# Design review: an antibody Fv against a YlxR domain protein

An arginine on one strand of the target draws in both chains of the starting antibody, with tyrosines and a glutamate against it and a binder arginine close by. The target is a YlxR domain-containing protein from Bacillota, and the binder is an Fv with a heavy chain (HC) and a light chain (LC). Nothing here was measured: structures and effects on binding all come from a model.

Target sequence: MKTKKVPMRMCLSCRTMKPKKDLIRIVLSQDNKVLMDLTGKKNGRGAYICDDLECFLKAKKSRNIERTFSVVNDDIIYNDLEEYINRKR

Starting design: VH: EVQLVQSGAEVKKPGSSVKVSCKASGGIFSDQDFSWVRQAPGQGLEWMGVIFPLPDKANYAQKFQGRVTITADESTSTAYMELSSLRSEDTAVYYCARATPNFTYLDSWGQGTLVTVSS VL: NFMLTQPHSVSESPGKTVTISCTRSSGSDDDNKVQWYQQRPGSAPTTVIYENNQRPSGVPDRFSGSIDSSSNSASLTISGLKTEDEADYYCQSQGDDGYELVFGGGTKLTVL

This is the structural model for those sequences.
């Protein structure tokens, strides 16, 4: 009966709280690059997005990753996310 | 980059309410989330709640549930915290602060608003 | 939820090194991200460490953070102490519900 809650984080796109393990962590590194962080251990400011094509497409259309991290034009992260999300197909 | 400017100090009587404002400049307001944190004299920091301007939803610390209302007005880029049924224990400096998109930490703080509840 | 415990006060001489601890009462999540805030008298807090060991722009490299998973704790280390470092220091983690912020009780650093 010791209750251990699963850590929850909010998806950038759908703004829904999800278990952290069901989300993809994205980090802004010290050199201002936005990277996927599949281990949760990369250094940098972190944000999360669902492992879900709909949430990815919303993020790509709205460019919400760039707004979140205050960076300019990072198509690399969107390409990497798309490849990862589609790995299950 | 983001600057948070709060309303001025207030003196209130027990049983009344106070509404503190926090004007945000920089960035897109609806992309930012705001926490309210208070600090009684000589005491530590105490989280009160957060507002998500999109989709305009607030979450409160259980201690303040029923007494606090946190709101956001996108048209003026302003967040508000209203605390009702004031008691002398509510005398504190009230801070607004920008939470990161994932609420891991507060990266910009307002200057604080002293609210004094005098008996 | 869990609690974060800090020593009430620490003191050390200018030029020396001080370490402030922050111990989490429960939880075994390896993703235990800890932040550190500095609050000088009469001022709003400012961030000196985020995500365990990262420094915001403008924070001197004499401020460093670390985590020790075996003791469920984090540490703020300040080397080359200056009198301007005299302040209250708070650790913070995100609560398990994903919206709550949990603060430690604070540590008063005195530089003698």
């Amino acid at each position: 009966m010791k209750t251990k809650k699963v850590p929850m984080r909010m998806c950038l796109s759908c703004r829904t709280m999800k278990p952290k393990k069901d989300l993809i962590r994205i980090v802004l590194s010290q050199d201002n690059k936005v990277l996927m962080d599949l281990t949760g251990k990369k250094n940098g400011r972190g944000a999360y997005i669902c492992d879900d094509l709909e949430c990815f497409l919303k993020a790509k259309k709205s460019r919400n990753i760039e707004r979140t991290f205050s960076v300019v034009n990072d198509d690399i992260i969107y390409n990497d996310l798309e490849e990862y999300i589609n790995r299950k197909r | 980059e983001v600057q948070l400017v709060q309303s001025g100090a207030e003196v209130k009587k027990p049983g009344s309410s106070v509404k503190v404002s926090c004007k945000a400049s920089g960035g897109i307001f609806s992309d930012q989330d705001f926490s309210w944190v208070r600090q009684a004299p000589g005491q530590g920091l105490e989280w009160m709640g957060v507002i998500f301007p999109l989709p305009d939803k607030a979450n409160y610390a259980q201690k303040f549930q029923g007494r606090v209302t946190i709101t956001a007005d996108e048209s003026t880029s302003t967040a508000y915290m209203e605390l009702s049924s004031l008691r002398s224990e509510d005398t504190a400096v009230y801070y607004c602060a920008r939470a990161t998109p994932n609420f891991t930490y507060l990266d910009s703080w307002g200057q604080g608003t002293l609210v004094t509840v005098s008996s | 939820n869990f609690m974060l415990t800090q020593p009430h006060s620490v003191s050390e001489s200018p030029g020396k090194t001080v370490t402030i601890s922050c111990t989490r009462s429960s939880g075994s999540d390896d993703d235990n991200k800890v932040q550190w805030y500095q609050q000088r008298p009469g001022s709003a807090p400012t961030t000196v460490i985020y995500e365990n060991n990262q420094r915001p722009s403008g924070v001197p490299d004499r401020f460093s953070g670390s985590i020790d998973s075996s003791s469920n704790s984090a540490s703020l280390t300040i080397s080359g102490l200056k009198t301007e470092d005299e302040a209250d220091y708070y650790c913070q983690s995100q609560g398990d519900d994903g919206y709550e912020l949990v603060f430690g009780g604070g540590t008063k650093l005195t530089v003698l």

Numbering runs sequentially along each chain, with no antibody scheme. Binder residues carry HC or LC, and unprefixed residues, such as that arginine, R45, are the target's. Each round is compared with the reference, the best design so far.

## The light chain at R45 and M17

Round 1 makes LC S28T + LC Q54Y. The serine grazes K4, while the glutamine hydrogen-bonds to Q30 and rests against N43. Predicted affinity rises, and both changes enter the reference. In a shifted pose, LC Y54 lies against R45 and LC T28 has no lasting contact. An aromatic ring suits arginine's flat guanidinium group, though this round cannot divide the credit between the changes.

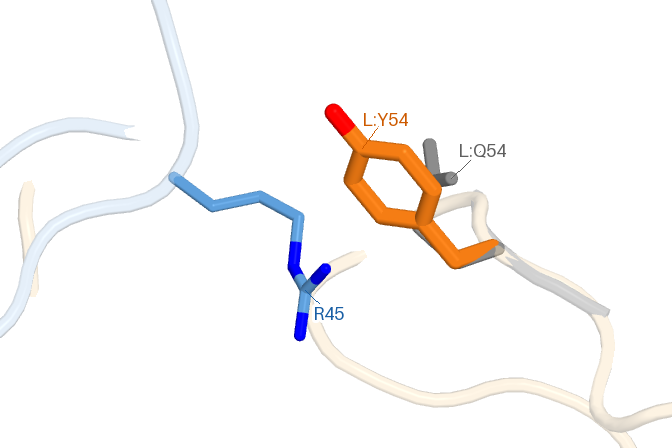
LC Q54Y beside R45, with the old binder laid onto the new pose, the old side chain gray, the new one orange and target residues blue. These views use one predicted model apiece and draw its polar contacts as dashes; the description keeps to bonds found in a majority of the models.

Round 2 tries LC Y99N, replacing a tyrosine that covers M10 and M17 and hydrogen-bonds to the M17 backbone. Predicted binding is about the same, and the reference stands. The asparagine only brushes M17, so the ring's contacts seem dispensable here.

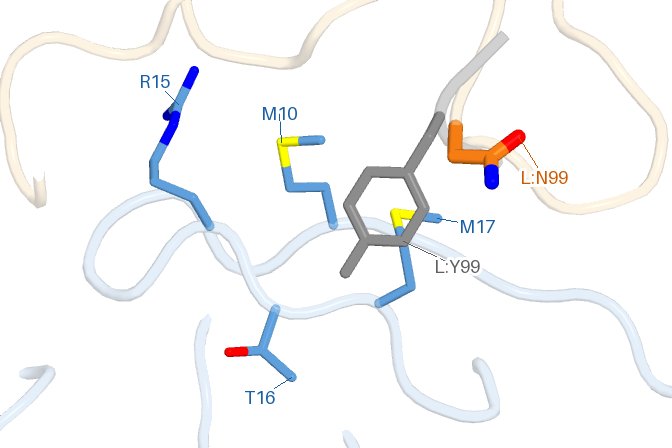
LC Y99N with M10, R15, T16 and M17.

Round 3 combines LC E51G + LC Y99H, changing the same tyrosine and a glutamate that forms a salt bridge with R45. The design is predicted to bind worse and is set aside. The model cannot place it with confidence. Since LC position 99 tolerates asparagine, the lost charge pair is the likelier cause, but it is not tested alone.

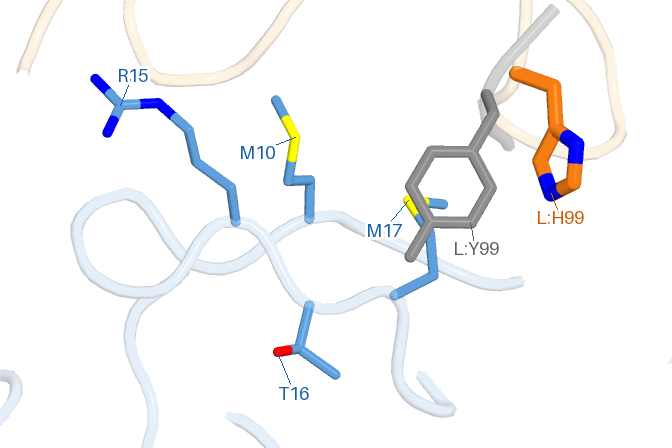
LC Y99H with M10, R15, T16 and M17.

## The heavy chain at T68

Round 4 brings HC T100S + HC N102P + LC Y99T. The old threonine skims R15, the asparagine sits against T68, and the tyrosine covers the methionines. By the model, this variant is less likely to bind, so the reference holds. No reliable pose emerges. Proline may restrict the backbone of CDR-H3, though any of the changes could contribute.

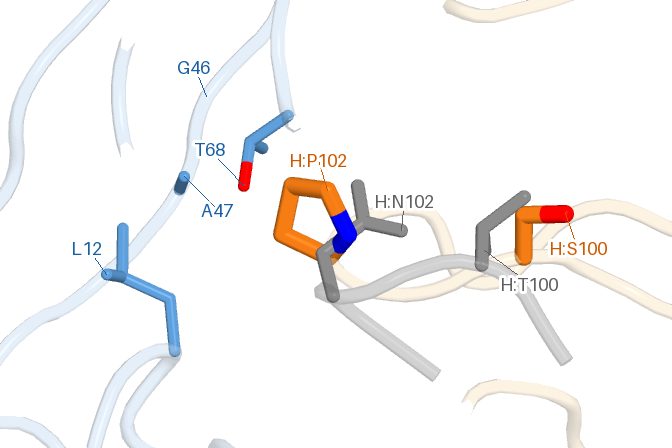
HC N102P + HC T100S with L12, G46, A47 and T68.

## The side chains around R45

Round 5 tests LC Y50L at a framework position that presses against R45. The design is predicted to bind more tightly and becomes the reference. Leucine keeps the R45 contact, while HC P101 gains N64 and HC P55 leaves R15. The smaller side chain may let the Fv settle better against the target helix.

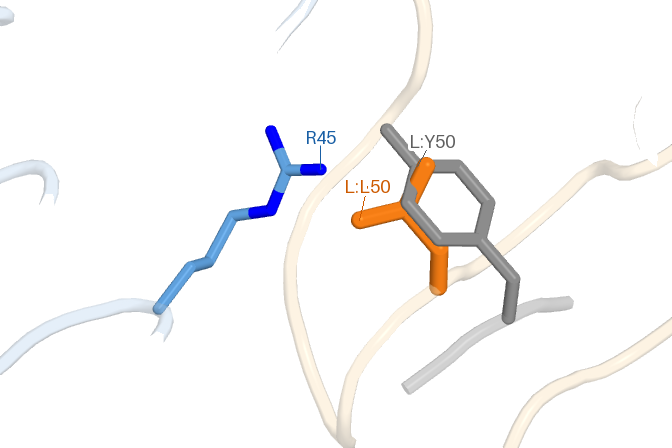
LC Y50L beside R45.

Round 6 applies LC Y54T to the tyrosine lying against R45. Predicted affinity falls, and the tyrosine stays. Threonine makes no steady contact, and HC P101 loses N64, although HC P55 regains R15 and LC D29 pairs with K20. The short side chain probably cannot reach the arginine as the ring does.

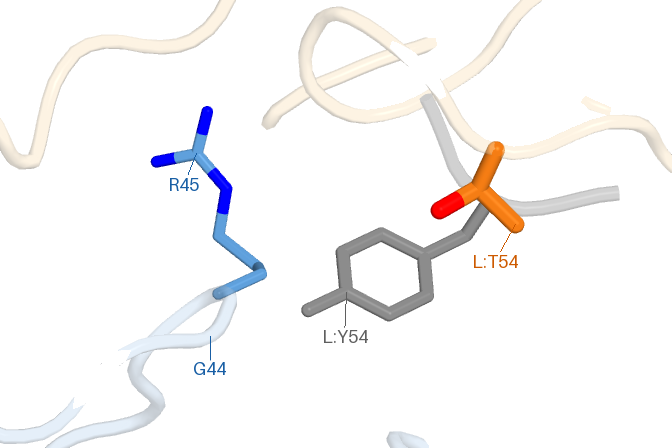
LC Y54T with G44 and R45.

Round 7 joins HC Q32R + LC L50K + LC Y99L. The glutamine has no stable partner on the target, the leucine touches R45, and the tyrosine meets M10 and M17. Predicted binding is far weaker, and nothing is kept. With no dependable pose, the reason is conjecture: added positive charge should suit this basic surface poorly, especially a lysine beside R45.

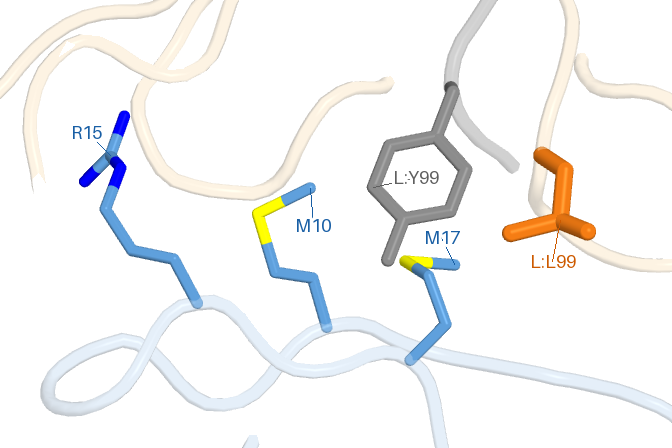
LC Y99L with M10, R15 and M17.

## The helix and the R9 edge

Round 8 makes HC P101T + LC D31K + LC Q94L. The proline nestles against N64, R67 and T68. The aspartate has a salt bridge and a backbone hydrogen bond with R9, plus a hydrogen bond to Y48, while the glutamine holds no steady contact. The variant is predicted to bind far worse and is dropped.

The pose moves: HC T101 hydrogen-bonds to R15, LC K31 makes a backbone hydrogen bond to K20, LC L94 leans on R9, and HC F103 loses M10. Both the lost helix packing and the charge reversal near R9 are plausible causes.

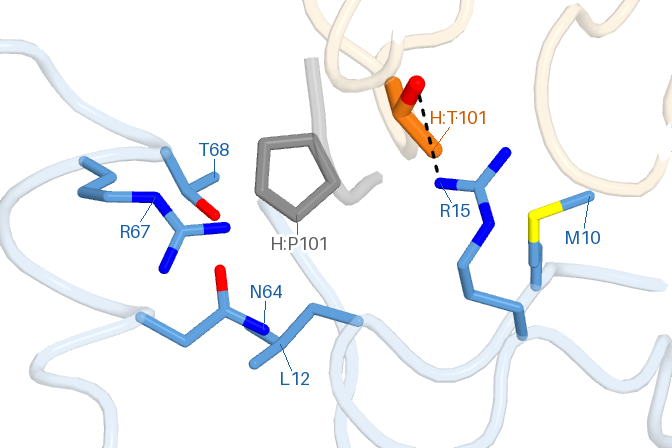
HC P101T with M10, L12, R15, N64, R67 and T68.

Round 9 tries LC D29Y, where the aspartate touches P7 and forms a salt bridge with R9. Predicted affinity rises sharply, giving a new reference. The tyrosine itself has no persistent contact with the target. Elsewhere, HC D31 gains a hydrogen bond to S62, HC D33 packs against R15, and LC D31 loses its bond to Y48. The local contacts do not explain the gain, which may be indirect.

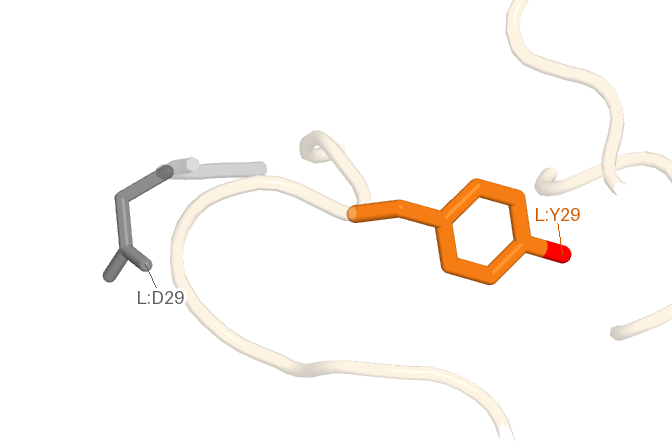
LC D29Y, with the old binder laid onto the new pose and no target residue near enough to draw.

## The strand through R15

Round 10 combines HC L54S + HC P55V + LC L101W. HC L54 grazes R15 and K58, HC P55 grazes C14, and LC L101 has no steady contact. Predicted binding is stronger, and all three changes carry forward. The valine now sits against C14 and R15, the serine only skims S13 and R15, and the tryptophan finds no lasting target partner. HC F103 also gains M17, and HC D31 adds a backbone hydrogen bond to R67. Closer packing by valine is a reasonable explanation, but no variant isolates it.

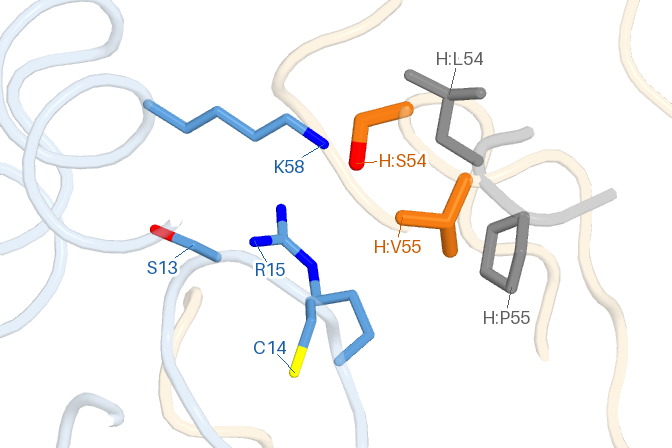
HC P55V + HC L54S with S13, C14, R15 and K58.

Round 11 pairs HC D33T + LC G98Y. The aspartate forms a salt bridge with R15, and the glycine just reaches M17. The design is predicted to bind more weakly, leaving the reference in place. In a shifted pose, the new tyrosine covers M8 and M17, but the threonine has no steady contact and HC F52 comes off R15. The extra methionine packing may be too little to offset the looser hold on R15.

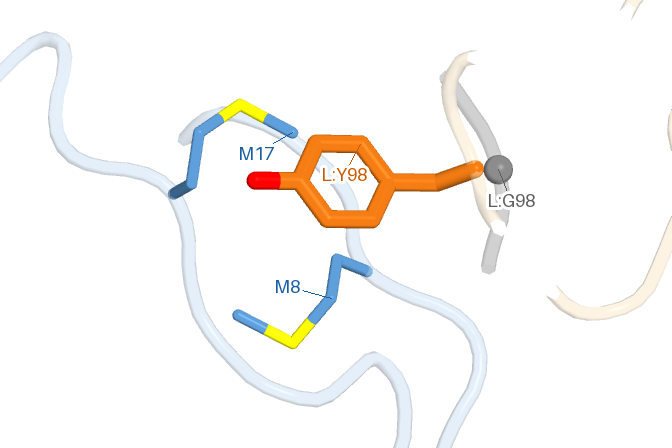
LC G98Y with M8 and M17, the old binder laid onto the new pose.

Round 12 introduces HC D33E + HC V55R + HC P101A. These residues supply, in turn, the R15 salt bridge, packing on C14 and R15, and packing on the helix. Predicted affinity falls, so none is adopted. The pose shifts, with glutamate keeping the salt bridge and arginine hydrogen-bonding to the R15 backbone, while alanine only brushes A47 and T68. As in round 8, lost proline packing may matter, though a positive charge next to R15 could also cost something.

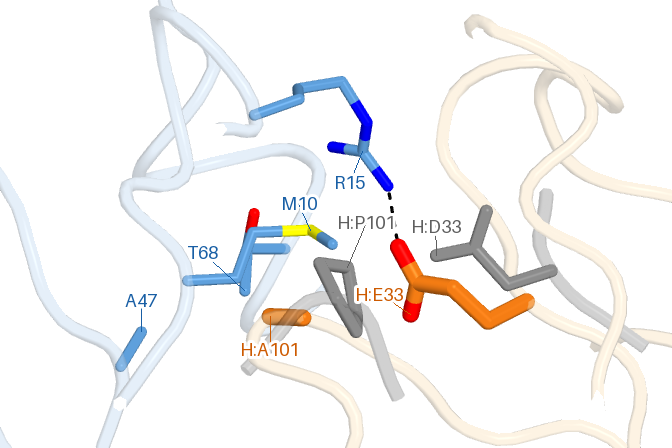
HC P101A + HC D33E with M10, R15, A47 and T68, the old binder laid onto the new pose.

## The framework and CDR-L2 at R45

Round 13 makes LC L50Y + LC Y54Q, restoring the starting residues where leucine touches R45 and tyrosine covers G44 and R45. By the model, the variant is far less likely to bind, and the reference is unchanged. The glutamine still lies against R45, but LC Y50 hardly reaches it, and the heavy chain loses contacts with S62 and N64. This agrees with rounds 1 and 5, and suggests that the pair affects how the whole Fv sits.

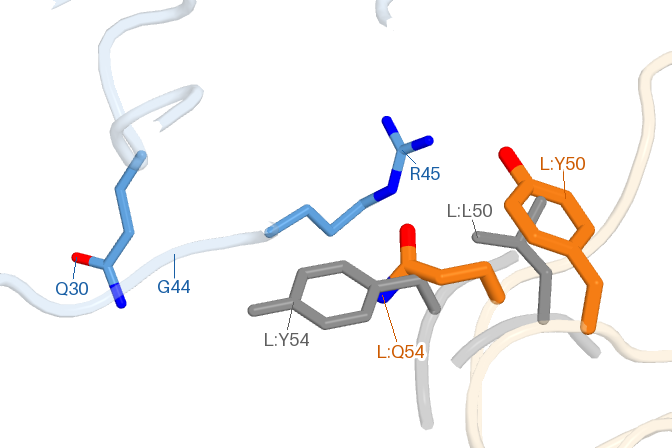
LC Y54Q + LC L50Y with Q30, G44 and R45.

Round 14 tests LC L50I on the same leucine beside R45. Predicted affinity is essentially level, and leucine is retained. Isoleucine makes only glancing contact with R45, and HC D31 loses its S62 hydrogen bond. Moderate size and nonpolar character may therefore count for more here than close packing on the arginine.

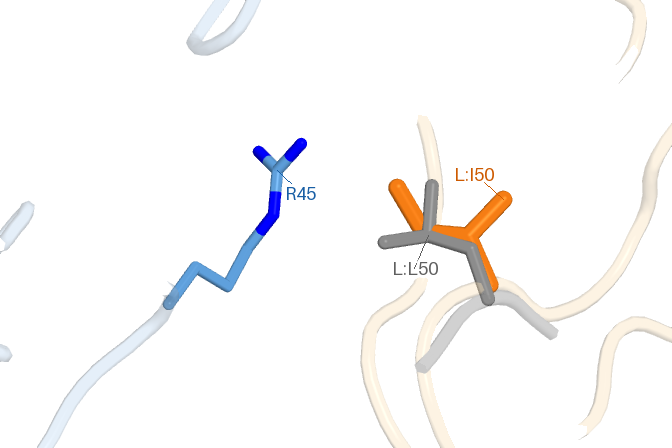
LC L50I beside R45.

## The methionine patch

Round 15 makes HC F103R, replacing a ring that rests on M10 and M17. The design is predicted to bind much more weakly, and phenylalanine stays. The pose shifts, leaving the arginine hydrogen-bonded to the T68 backbone and close to the like charge of R45. Trading hydrophobic cover for a positive charge on a basic surface is the likely cost.

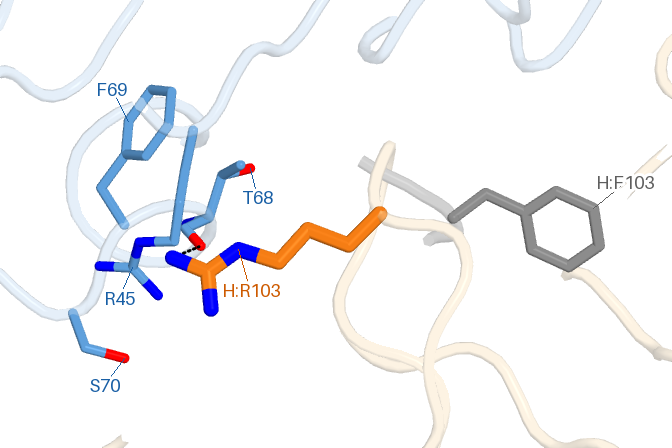
HC F103R with R45, T68, F69 and S70, the old binder laid onto the new pose.

## The whole interface

The best design is the reference from round 10, carrying HC L54S + HC P55V + LC S28T + LC D29Y + LC Y50L + LC Q54Y + LC L101W. It is predicted to bind far better than the start, and the model is confident of its interface.

Final design: VH: EVQLVQSGAEVKKPGSSVKVSCKASGGIFSDQDFSWVRQAPGQGLEWMGVIFPSVDKANYAQKFQGRVTITADESTSTAYMELSSLRSEDTAVYYCARATPNFTYLDSWGQGTLVTVSS VL: NFMLTQPHSVSESPGKTVTISCTRSSGTYDDNKVQWYQQRPGSAPTTVILENNYRPSGVPDRFSGSIDSSSNSASLTISGLKTEDEADYYCQSQGDDGYEWVFGGGTKLTVL

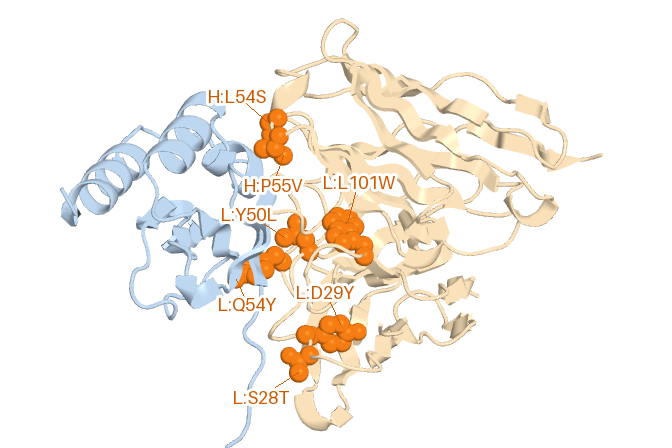
The final complex, with the target pale blue, the binder pale orange and side chains that differ from the start as orange spheres.

The predictions favor meeting the target's arginines with an acid and nearby packing. For R45, that means LC E51, tyrosine at LC 54, and leucine or isoleucine at LC 50. For R15, it means HC D33 with HC F52 and HC V55. The methionines suit the ring of HC F103, while LC 99 tolerates asparagine. The helix is met by HC P101, HC N102 and HC D31, and the R9 edge by LC D31. Tyrosine is strongly preferred to aspartate at LC 29, for no clear structural reason.

The model argues against arginine at HC 103, threonine at LC 54, and restoring the starting pair at LC 50 and 54. Adding positive charge elsewhere, removing the acids facing R15 and R45, and replacing HC P101 also look unfavorable, though that evidence comes only from combined changes.